# Side-chain swaps in a nanobody against an L7Ae-family ribosomal protein

The target is ribosomal protein L7Ae/L30e/S12e/Gadd45 from Thermoanaerobacteraceae: MNKFYSMLGLCRKAGKLLAGSLGVEKGVVSLKVCLVIISTDASDNTKKKFINLCNSKSIPYLIVGNKEDIGKSIGKGDTAVIGITDVNLSNKLIIEAEEVLTNGGE

The starting binder is a nanobody (VHH) of 118 residues: EVQLVESGGGLVQPGGSLTLSCAASGFINDNYMNAWYRQAPGKKRELVAAIFGRRLTSYMDSVKGRFTISRDNAKNSVYLQMNSLRAEDTAVYYCARRNLILSKIDSWGQGTLVTVSS

Predicted starting complex, target first:
Amino acid sequence: MNKFYSMLGLCRKAGKLLAGSLGVEKGVVSLKVCLVIISTDASDNTKKKFINLCNSKSIPYLIVGNKEDIGKSIGKGDTAVIGITDVNLSNKLIIEAEEVLTNGGE
Amino acid sequence: EVQLVESGGGLVQPGGSLTLSCAASGFINDNYMNAWYRQAPGKKRELVAAIFGRRLTSYMDSVKGRFTISRDNAKNSVYLQMNSLRAEDTAVYYCARRNLILSKIDSWGQGTLVTVSS
């Protein structure tokens, strides 16, 4: 398992991860979320919603990974959107995402 | 297409400081991540520091506390302040920009060499 996905699992275990559109939306609106991750295979409507929401709240986001691998990493089914609520874990995730972004985004 | 031009590299003694600058040609928008990467001979390019939006900065562990990334939107410029430099910081430093919507680097600078040596 890629270090990015392993780190997602750690964020979940630490209680610093929100999963799913409703939970992440509430977390962004309340400014509890430091970083939003949107799967590359999320629907266009989901991507537009969260890009707009994050920009309106000045919350960073990444479009990275896929629903299946994200879900597996946190012990859930296919997951299109997650929010990280800890700054230090968000910073680490940005660094770890480079391997996934290089393989999938280039 | 955006062009990125780095400057500020050079030779410096261990413990010294340098400021790298990256000037971007034309445009502004919150859907980009600005970053500094580096590549030492024989090693893969690695992300050193990134700046998102208004507040989130991210650093690789070995530079945290020593390097600071910043952005001046009025000048269309990104900076990397490097303090307490070490021999292992020797590398070619590249500024880059990731289009967050397309999830890809859409521009790389040509690189500026930083050598930390006695």
């Amino acid at each position: 398992m890629n270090k990015f996905y392993s780190m997602l699992g750690l964020c979940r275990k630490a209680g610093k991860l929100l999963a799913g559109s409703l939970g992440v939306e509430k977390g962004v609106v309340s400014l509890k979320v430091c970083l939003v991750i949107i799967s590359t295979d999320a629907s266009d409507n989901t991507k537009k919603k969260f890009i707009n929401l994050c920009n309106s709240k000045s919350i960073p986001y990444l479009i990275v990974g896929n629903k299946e691998d994200i879900g597996k990493s946190i012990g859930k089914g296919d997951t299109a959107v997650i929010g990280i609520t800890d700054v230090n874990l968000s910073n680490k995730l940005i660094i770890e995402a480079e391997e996934v972004l290089t393989n999938g985004g280039e | 297409e955006v062009q990125l031009v780095e400057s500020g590299g050079g030779l410096v003694q261990p413990g010294g400081s340098l400021t790298l600058s990256c000037a971007a040609s034309g445009f502004i928008n919150d859907n980009y991540m600005n970053a500094w990467y580096r590549q030492a001979p024989g090693k893969k390019r690695e992300l050193v520091a990134a700046i998102f939006g208004r507040r989130l900065t991210s650093y690789m562990d070995s530079v945290k506390g020593r390097f600071t990334i910043s952005r001046d939107n009025a000048k269309n410029s990104v900076y990397l302040q490097m303090n307490s430099l070490r021999a292992e910081d020797t590398a070619v430093y590249y500024c880059a920009r990731r289009n967050l919507i397309l999830s890809k680097i859409d521009s790389w600078g040509q690189g500026t060499l930083v050598t930390v040596s006695s």

The site combines a target stretch from Pro60 to Ile63, mostly strand, with helical surfaces carrying Ile51 and Asn55, and Asn91 through Leu101. All three nanobody CDR loops and part of the framework meet it. Numbering is sequential along each chain and follows no antibody scheme.

Every structure here, like every gain, loss or tie, is computed rather than measured. Each step modifies the baseline, the best design so far, and is compared with it.

## Step 1: N31M+L100I

Summary for N31M+L100I: a large predicted setback. In the baseline, CDR1 Asn31 hydrogen-bonds to target Asn55 and Tyr61, while CDR3 Leu100 rests against that tyrosine. The variant cannot be placed reliably. Methionine lacks the bonding amide and isoleucine branches closer to the backbone, so either swap could be responsible.

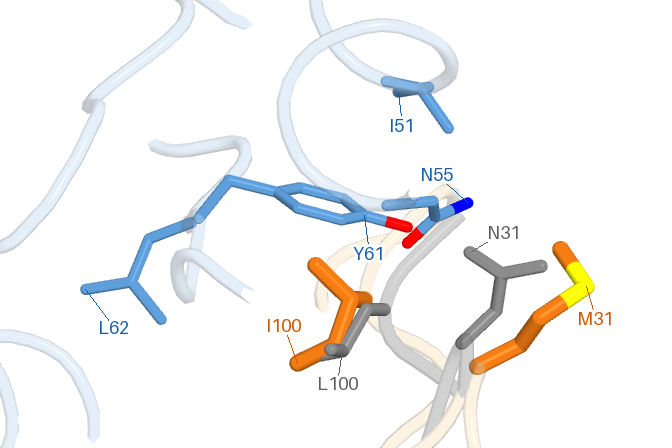
N31M+L100I near target Ile51, Asn55, Tyr61 and Leu62, with old side chains gray, new ones orange and target residues blue. Each close-up shows one of several predicted models, with close polar atoms joined by dashes; the text follows the consensus of the predictions, so the two can differ.

## Step 2: S58A

The S58A variant of the binder gains predicted affinity and becomes the baseline. CDR2 Ser58 hydrogen-bonds to the backbone of target Asn91 and lies against Asn91 and Ile94. Alanine gives up the bond, keeps both neighbors and adds target Ile95. A methyl group probably suits these isoleucines better than a hydroxyl, which is costly to remove from water.

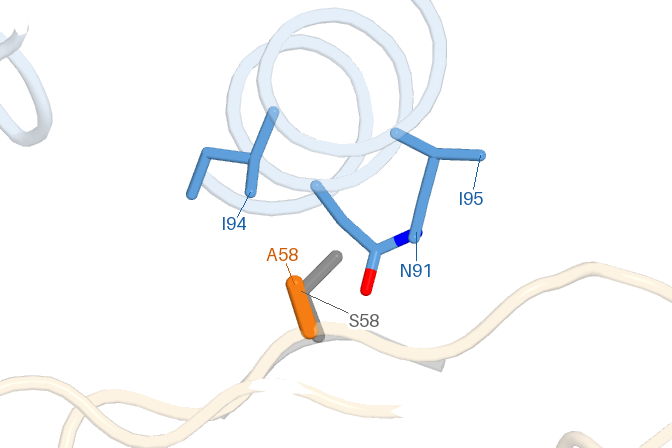
S58A beside target Asn91, Ile94 and Ile95.

## Step 3: R54K+S103D

The R54K+S103D variant is expected to bind much more weakly than the baseline. CDR2 Arg54 only grazes target Ser58, whereas CDR3 Ser103 hydrogen-bonds to the backbone of target Ile63. No dependable complex emerges after the swaps. A carboxylate may be a poor partner for that backbone, though neither swap is tested alone.

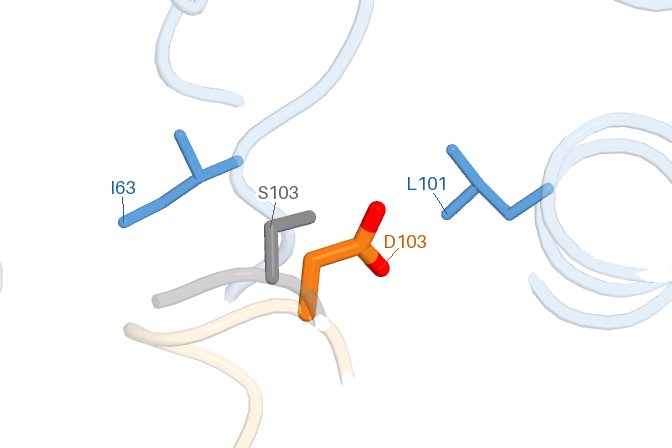
S103D with target Ile63 and Leu101.

## Step 4: I105F

In terms of predicted binding, I105F falls far behind the baseline. CDR3 Ile105 sits against target Gly104, near the target's C-terminus, and with phenylalanine the binder's placement becomes uncertain. The ring may be too bulky, but this modest contact hardly explains so large a loss.

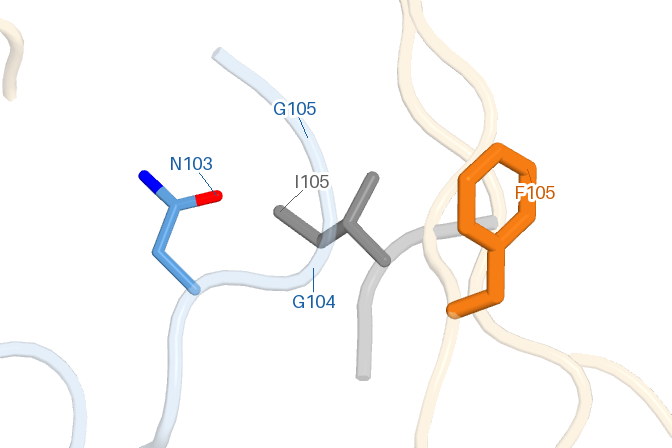
I105F, overlaid on the earlier design's pose, with target Asn103, Gly104 and Gly105.

## Step 5: F52I+A58W

Summary for F52I+A58W: a severe computed setback. CDR2 Phe52 covers target Pro60, Leu62 and Ile94, and binder Ala58 fits against the helix at target Asn91, Ile94 and Ile95. The variant has no trustworthy binding geometry. Tryptophan may overfill alanine's space, isoleucine may cover the hydrophobic patch poorly, or both.

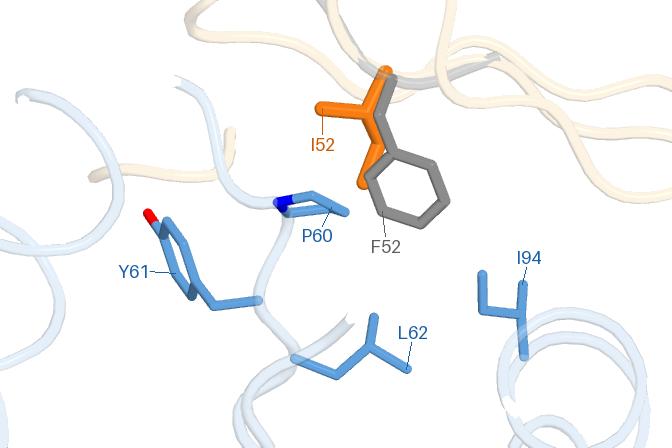
F52I, overlaid on the earlier design's pose, with target Pro60, Tyr61, Leu62 and Ile94.

## Step 6: D30Q

The D30Q variant roughly keeps its predicted affinity, and the baseline stands. CDR1 Asp30 skims target Asn55 and Tyr61, while the longer, neutral glutamine settles against Asn55. Neither the charge nor the closer contact seems to count for much here.

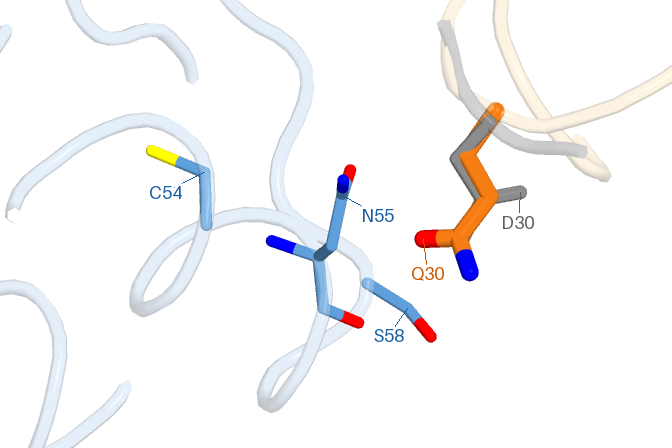
D30Q near target Cys54, Asn55 and Ser58.

## Step 7: R98K

The R98K variant is predicted to show far weaker binding than the baseline. CDR3 Arg98 forms a salt bridge with target Glu98 and leans on target Leu101. Lysine retains the positive charge, yet yields no reliable complex. The site probably needs arginine's reach or its flat guanidinium group, which can engage both carboxylate oxygens.

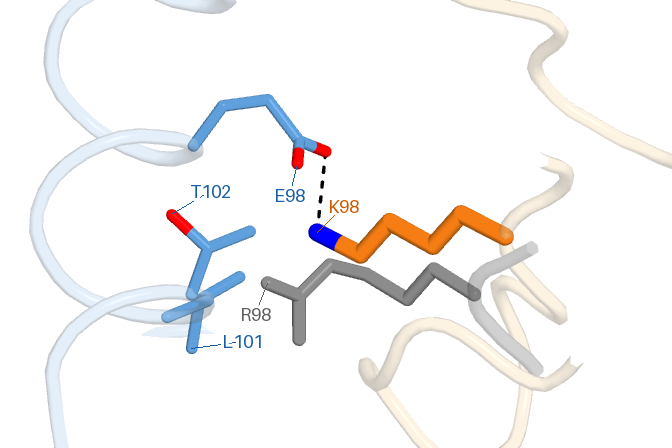
R98K with target Glu98, Leu101 and Thr102.

## Step 8: K104Y

In terms of modelled binding, K104Y is neither a gain nor a loss, and it is not carried forward. Neither lysine nor tyrosine holds a lasting target contact at this CDR3 position, which likely explains why such different side chains are interchangeable.

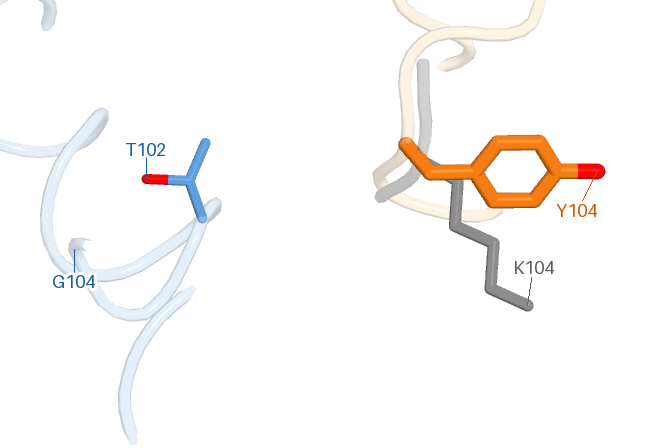
K104Y with target Thr102 and Gly104.

## Step 9: L56F

Summary for L56F: a large predicted improvement, and the new baseline. CDR2 Leu56 contacts target Pro60 and Ile94, and phenylalanine has the same partners. The gain presumably comes from a better fit, with a broad aromatic face covering the proline ring and isoleucine more fully than leucine can.

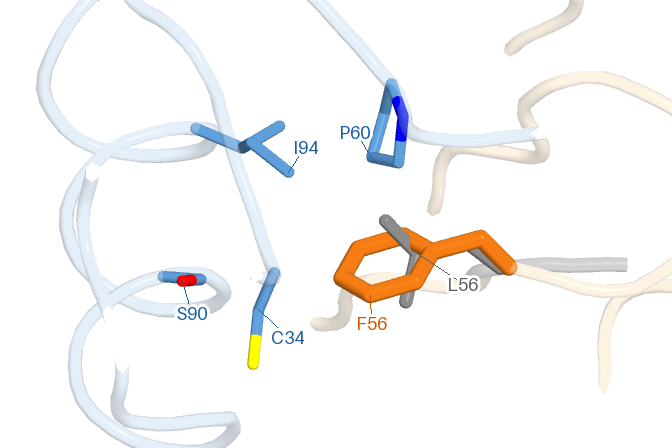
L56F among target Cys34, Pro60, Ser90 and Ile94.

## Step 10: F56L+Y59H

The F56L+Y59H variant loses much of its predicted affinity. Back as leucine, binder residue 56 retains target Pro60 but loses Ile94. CDR2 residue 59 hydrogen-bonds to target Asn91 through its own backbone, whether tyrosine or histidine. Undoing the previous swap could account for the loss, leaving histidine's effect unresolved.

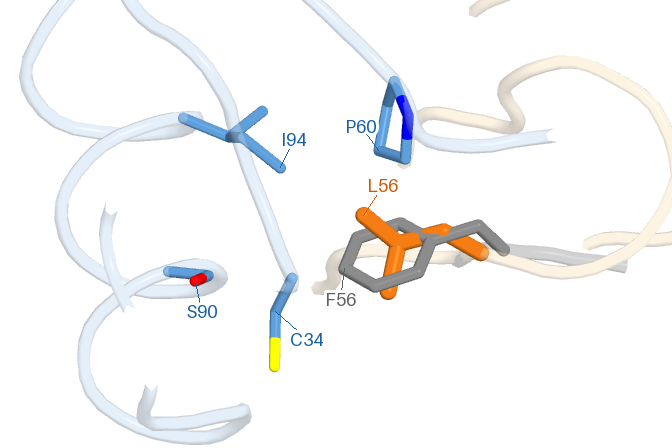
F56L among target Cys34, Pro60, Ser90 and Ile94.

## Step 11: T57N+I101F

The T57N+I101F variant is expected to bind far less well than the baseline. CDR2 residue 57 only brushes target Asn91 in either form. CDR3 Ile101 lightly meets target Ile51, Tyr61 and Ile63, while phenylalanine presses on Ile51. Elsewhere, binder Asn31 loses its hydrogen bond to target Tyr61. The larger ring may disturb that bond, although T57N cannot be excluded.

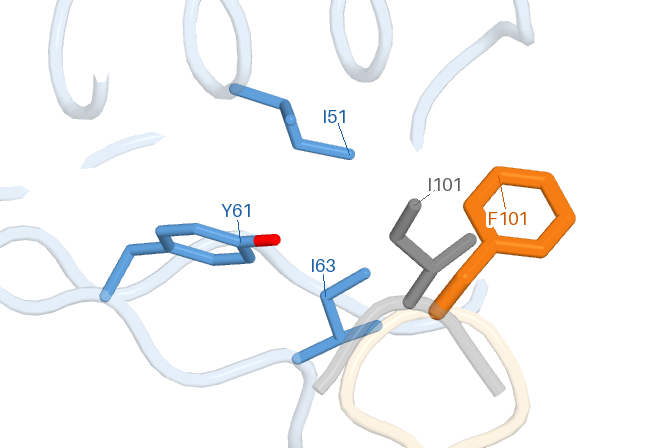
I101F with target Ile51, Tyr61 and Ile63.

## Step 12: F52L

In terms of predicted binding, F52L is about level with the baseline, which retains Phe52. Leucine reaches the same target residues, Pro60, Leu62 and Ile94. This CDR2 position apparently can do without an aromatic ring as long as the hydrophobic patch stays covered.

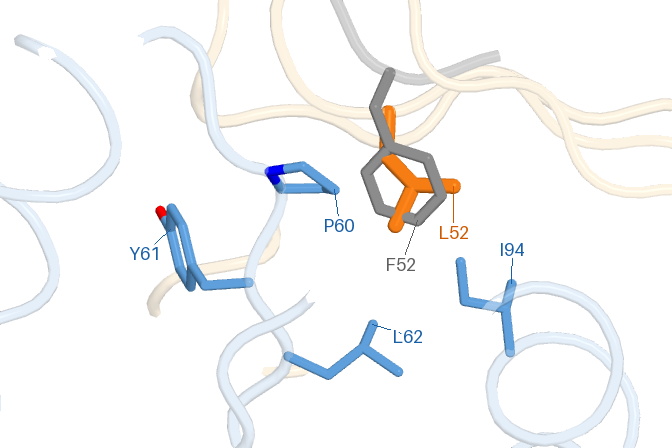
F52L with target Pro60, Tyr61, Leu62 and Ile94.

## Step 13: D30N+I101V

Summary for D30N+I101V: a neutral change in the prediction, so neither swap is kept. Binder Asn30 stays at the fringe of target Asn55, as aspartate does. Binder Val101 trades isoleucine's glancing contacts for a firmer one with target Ile51. Both swaps largely preserve shape, which may be why they are tolerated.

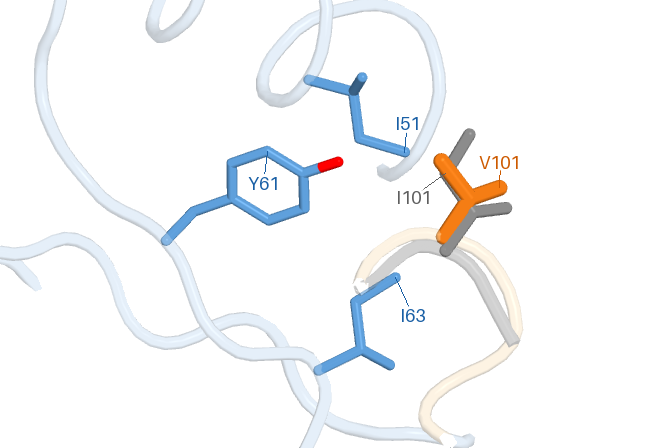
I101V with target Ile51, Tyr61 and Ile63.

## Step 14: L100W

The L100W variant suffers a steep drop in computed affinity. CDR3 Leu100 lies against target Tyr61, and tryptophan leaves the binder without a convincing bound position. Aromatic rings can stack well, but the space beside this tyrosine is probably too tight for an indole.

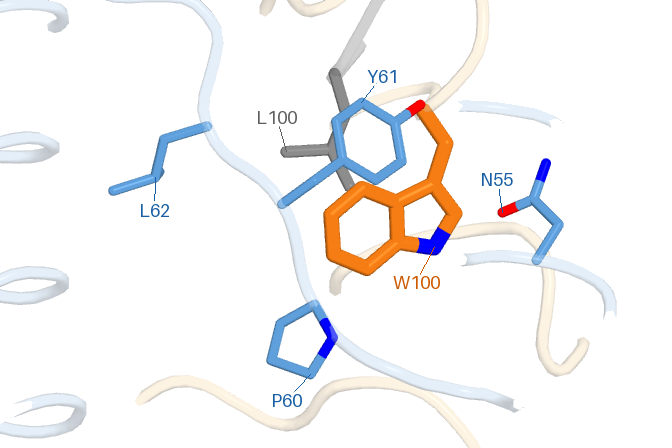
L100W near target Asn55, Pro60, Tyr61 and Leu62.

## Step 15: F56L+Y59A

The F56L+Y59A variant is predicted to show much weaker binding than the baseline. Binder Leu56 still meets target Pro60 and Ile94, and binder Ala59 keeps its backbone hydrogen bond to target Asn91, so the contacts alone do not explain the loss. As in step 10, removing the Phe56 ring is a likely cause, though losing Tyr59 may contribute.

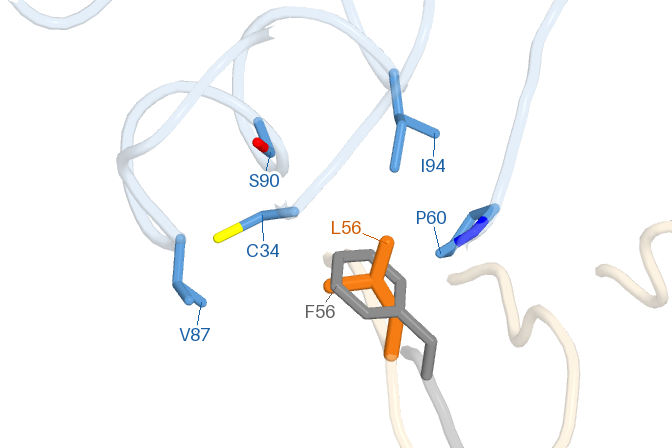
F56L among target Cys34, Pro60, Val87, Ser90 and Ile94.

## Step 16: I101V

In terms of computed binding, I101V alone makes no clear difference, and the baseline keeps isoleucine. Valine again rests on target Ile51, replacing faint contacts with Ile51, Tyr61 and Ile63. Together with step 13, this suggests that isoleucine's extra carbon contributes little.

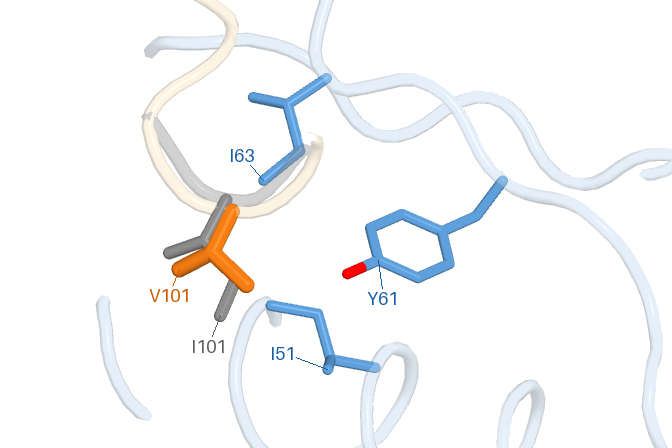
I101V beside target Ile51, Tyr61 and Ile63.

## Step 17: A50W

Summary for A50W: a major predicted setback. CDR2 Ala50 just reaches target Ile94. Tryptophan contacts target Pro60, Ile94 and Glu98 and hydrogen-bonds to the last, but the whole binder shifts. Binder Phe52 exchanges target Leu62 for Ile59, binder Arg98 adds packing against target Glu98, and binder Asn31 loses its bonds to target Asn55 and Tyr61. The added bulk seems to buy local contacts at the expense of more valuable ones elsewhere.

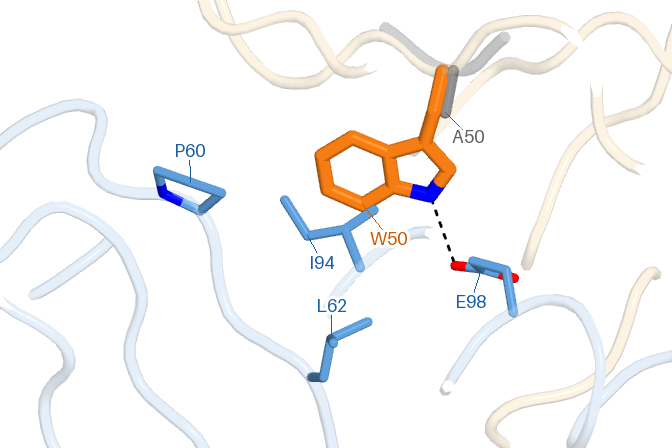
A50W with target Pro60, Leu62, Ile94 and Glu98.

## Step 18: N29D+N34L

The N29D+N34L variant gains predicted affinity and becomes the baseline. Neither CDR1 position has a persistent target contact before or after, so the contacts offer no explanation. An effect on loop shape or overall charge is possible, and neither swap can be credited separately.

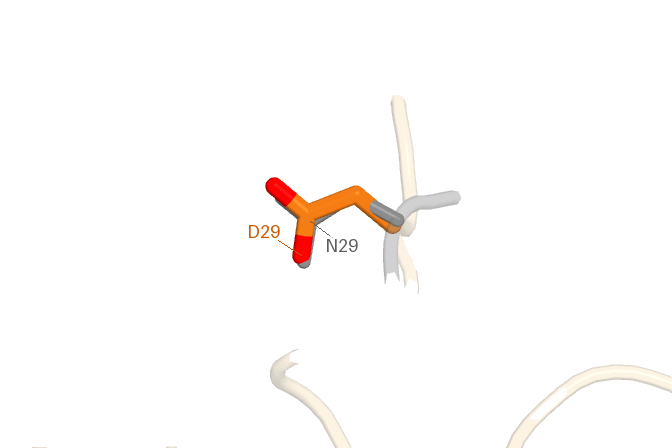
N29D, with no target residue near enough to be drawn.

## Step 19: S103K

The S103K variant is expected to bind far more weakly than the baseline. CDR3 Ser103 hydrogen-bonds to the backbone of target Ile63, and with lysine no credible complex emerges. A long, charged side chain probably cannot fit where the small hydroxyl does, a reading also consistent with the aspartate in step 3.

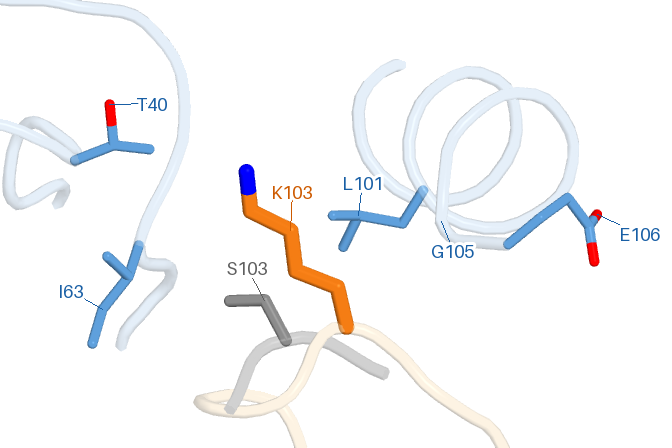
S103K near target Thr40, Ile63, Leu101, Gly105 and Glu106.

## The resulting design

The best design of the series carries N29D+N34L+L56F+S58A and is predicted to bind far better than the start.

Its sequence is: EVQLVESGGGLVQPGGSLTLSCAASGFIDDNYMLAWYRQAPGKKRELVAAIFGRRFTAYMDSVKGRFTISRDNAKNSVYLQMNSLRAEDTAVYYCARRNLILSKIDSWGQGTLVTVSS

Its interface is modelled with confidence. Binder Phe56 here reaches target Val87 as well as Pro60 and Ile94. In the binder's framework, Tyr37 hydrogen-bonds to target Glu98, Leu47 lies against target Ile95 and Glu98, and Asp61 forms a salt bridge with target Lys92. No step tests these framework positions.

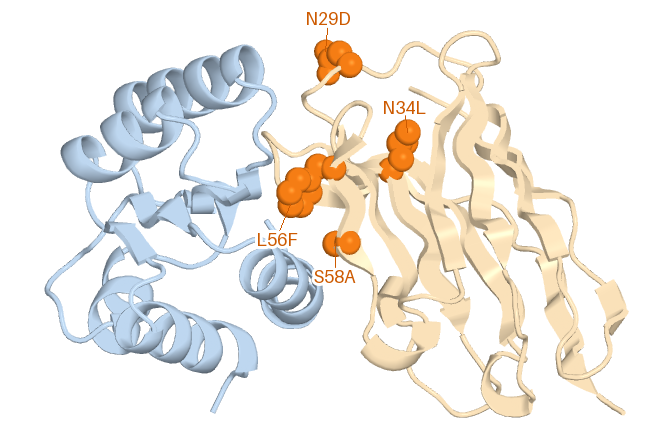
The final complex, with the target pale blue, the binder pale orange and side chains that differ from the start as orange spheres.

## What this target wants from a binder

The predictions favor nonpolar CDR2 side chains sized to the surface around target Pro60, Leu62, Ile94 and Ile95. On the binder, that means phenylalanine over leucine at 56, either of those at 52, and a small alanine at 50 and 58.

Around that patch, they favor keeping binder Arg98 for target Glu98, binder Ser103 for the backbone of target Ile63, and binder Leu100 against target Tyr61. Binder Asn31 also appears important, since both variants seen to lose its bond to target Tyr61 fare poorly, though it is never swapped alone. Binder Ile105 and the Asp29 and Leu34 pair are preferred for less clear reasons. Binder positions 30 and 104 tolerate the swaps tried, and 101 accepts valine.

The predictions disfavor tryptophan at binder positions 50 and 100, phenylalanine at 105, a charged residue at 103, and lysine in place of Arg98. Extra bulk looks useful where it improves an existing fit and leaves the surrounding polar contacts in place.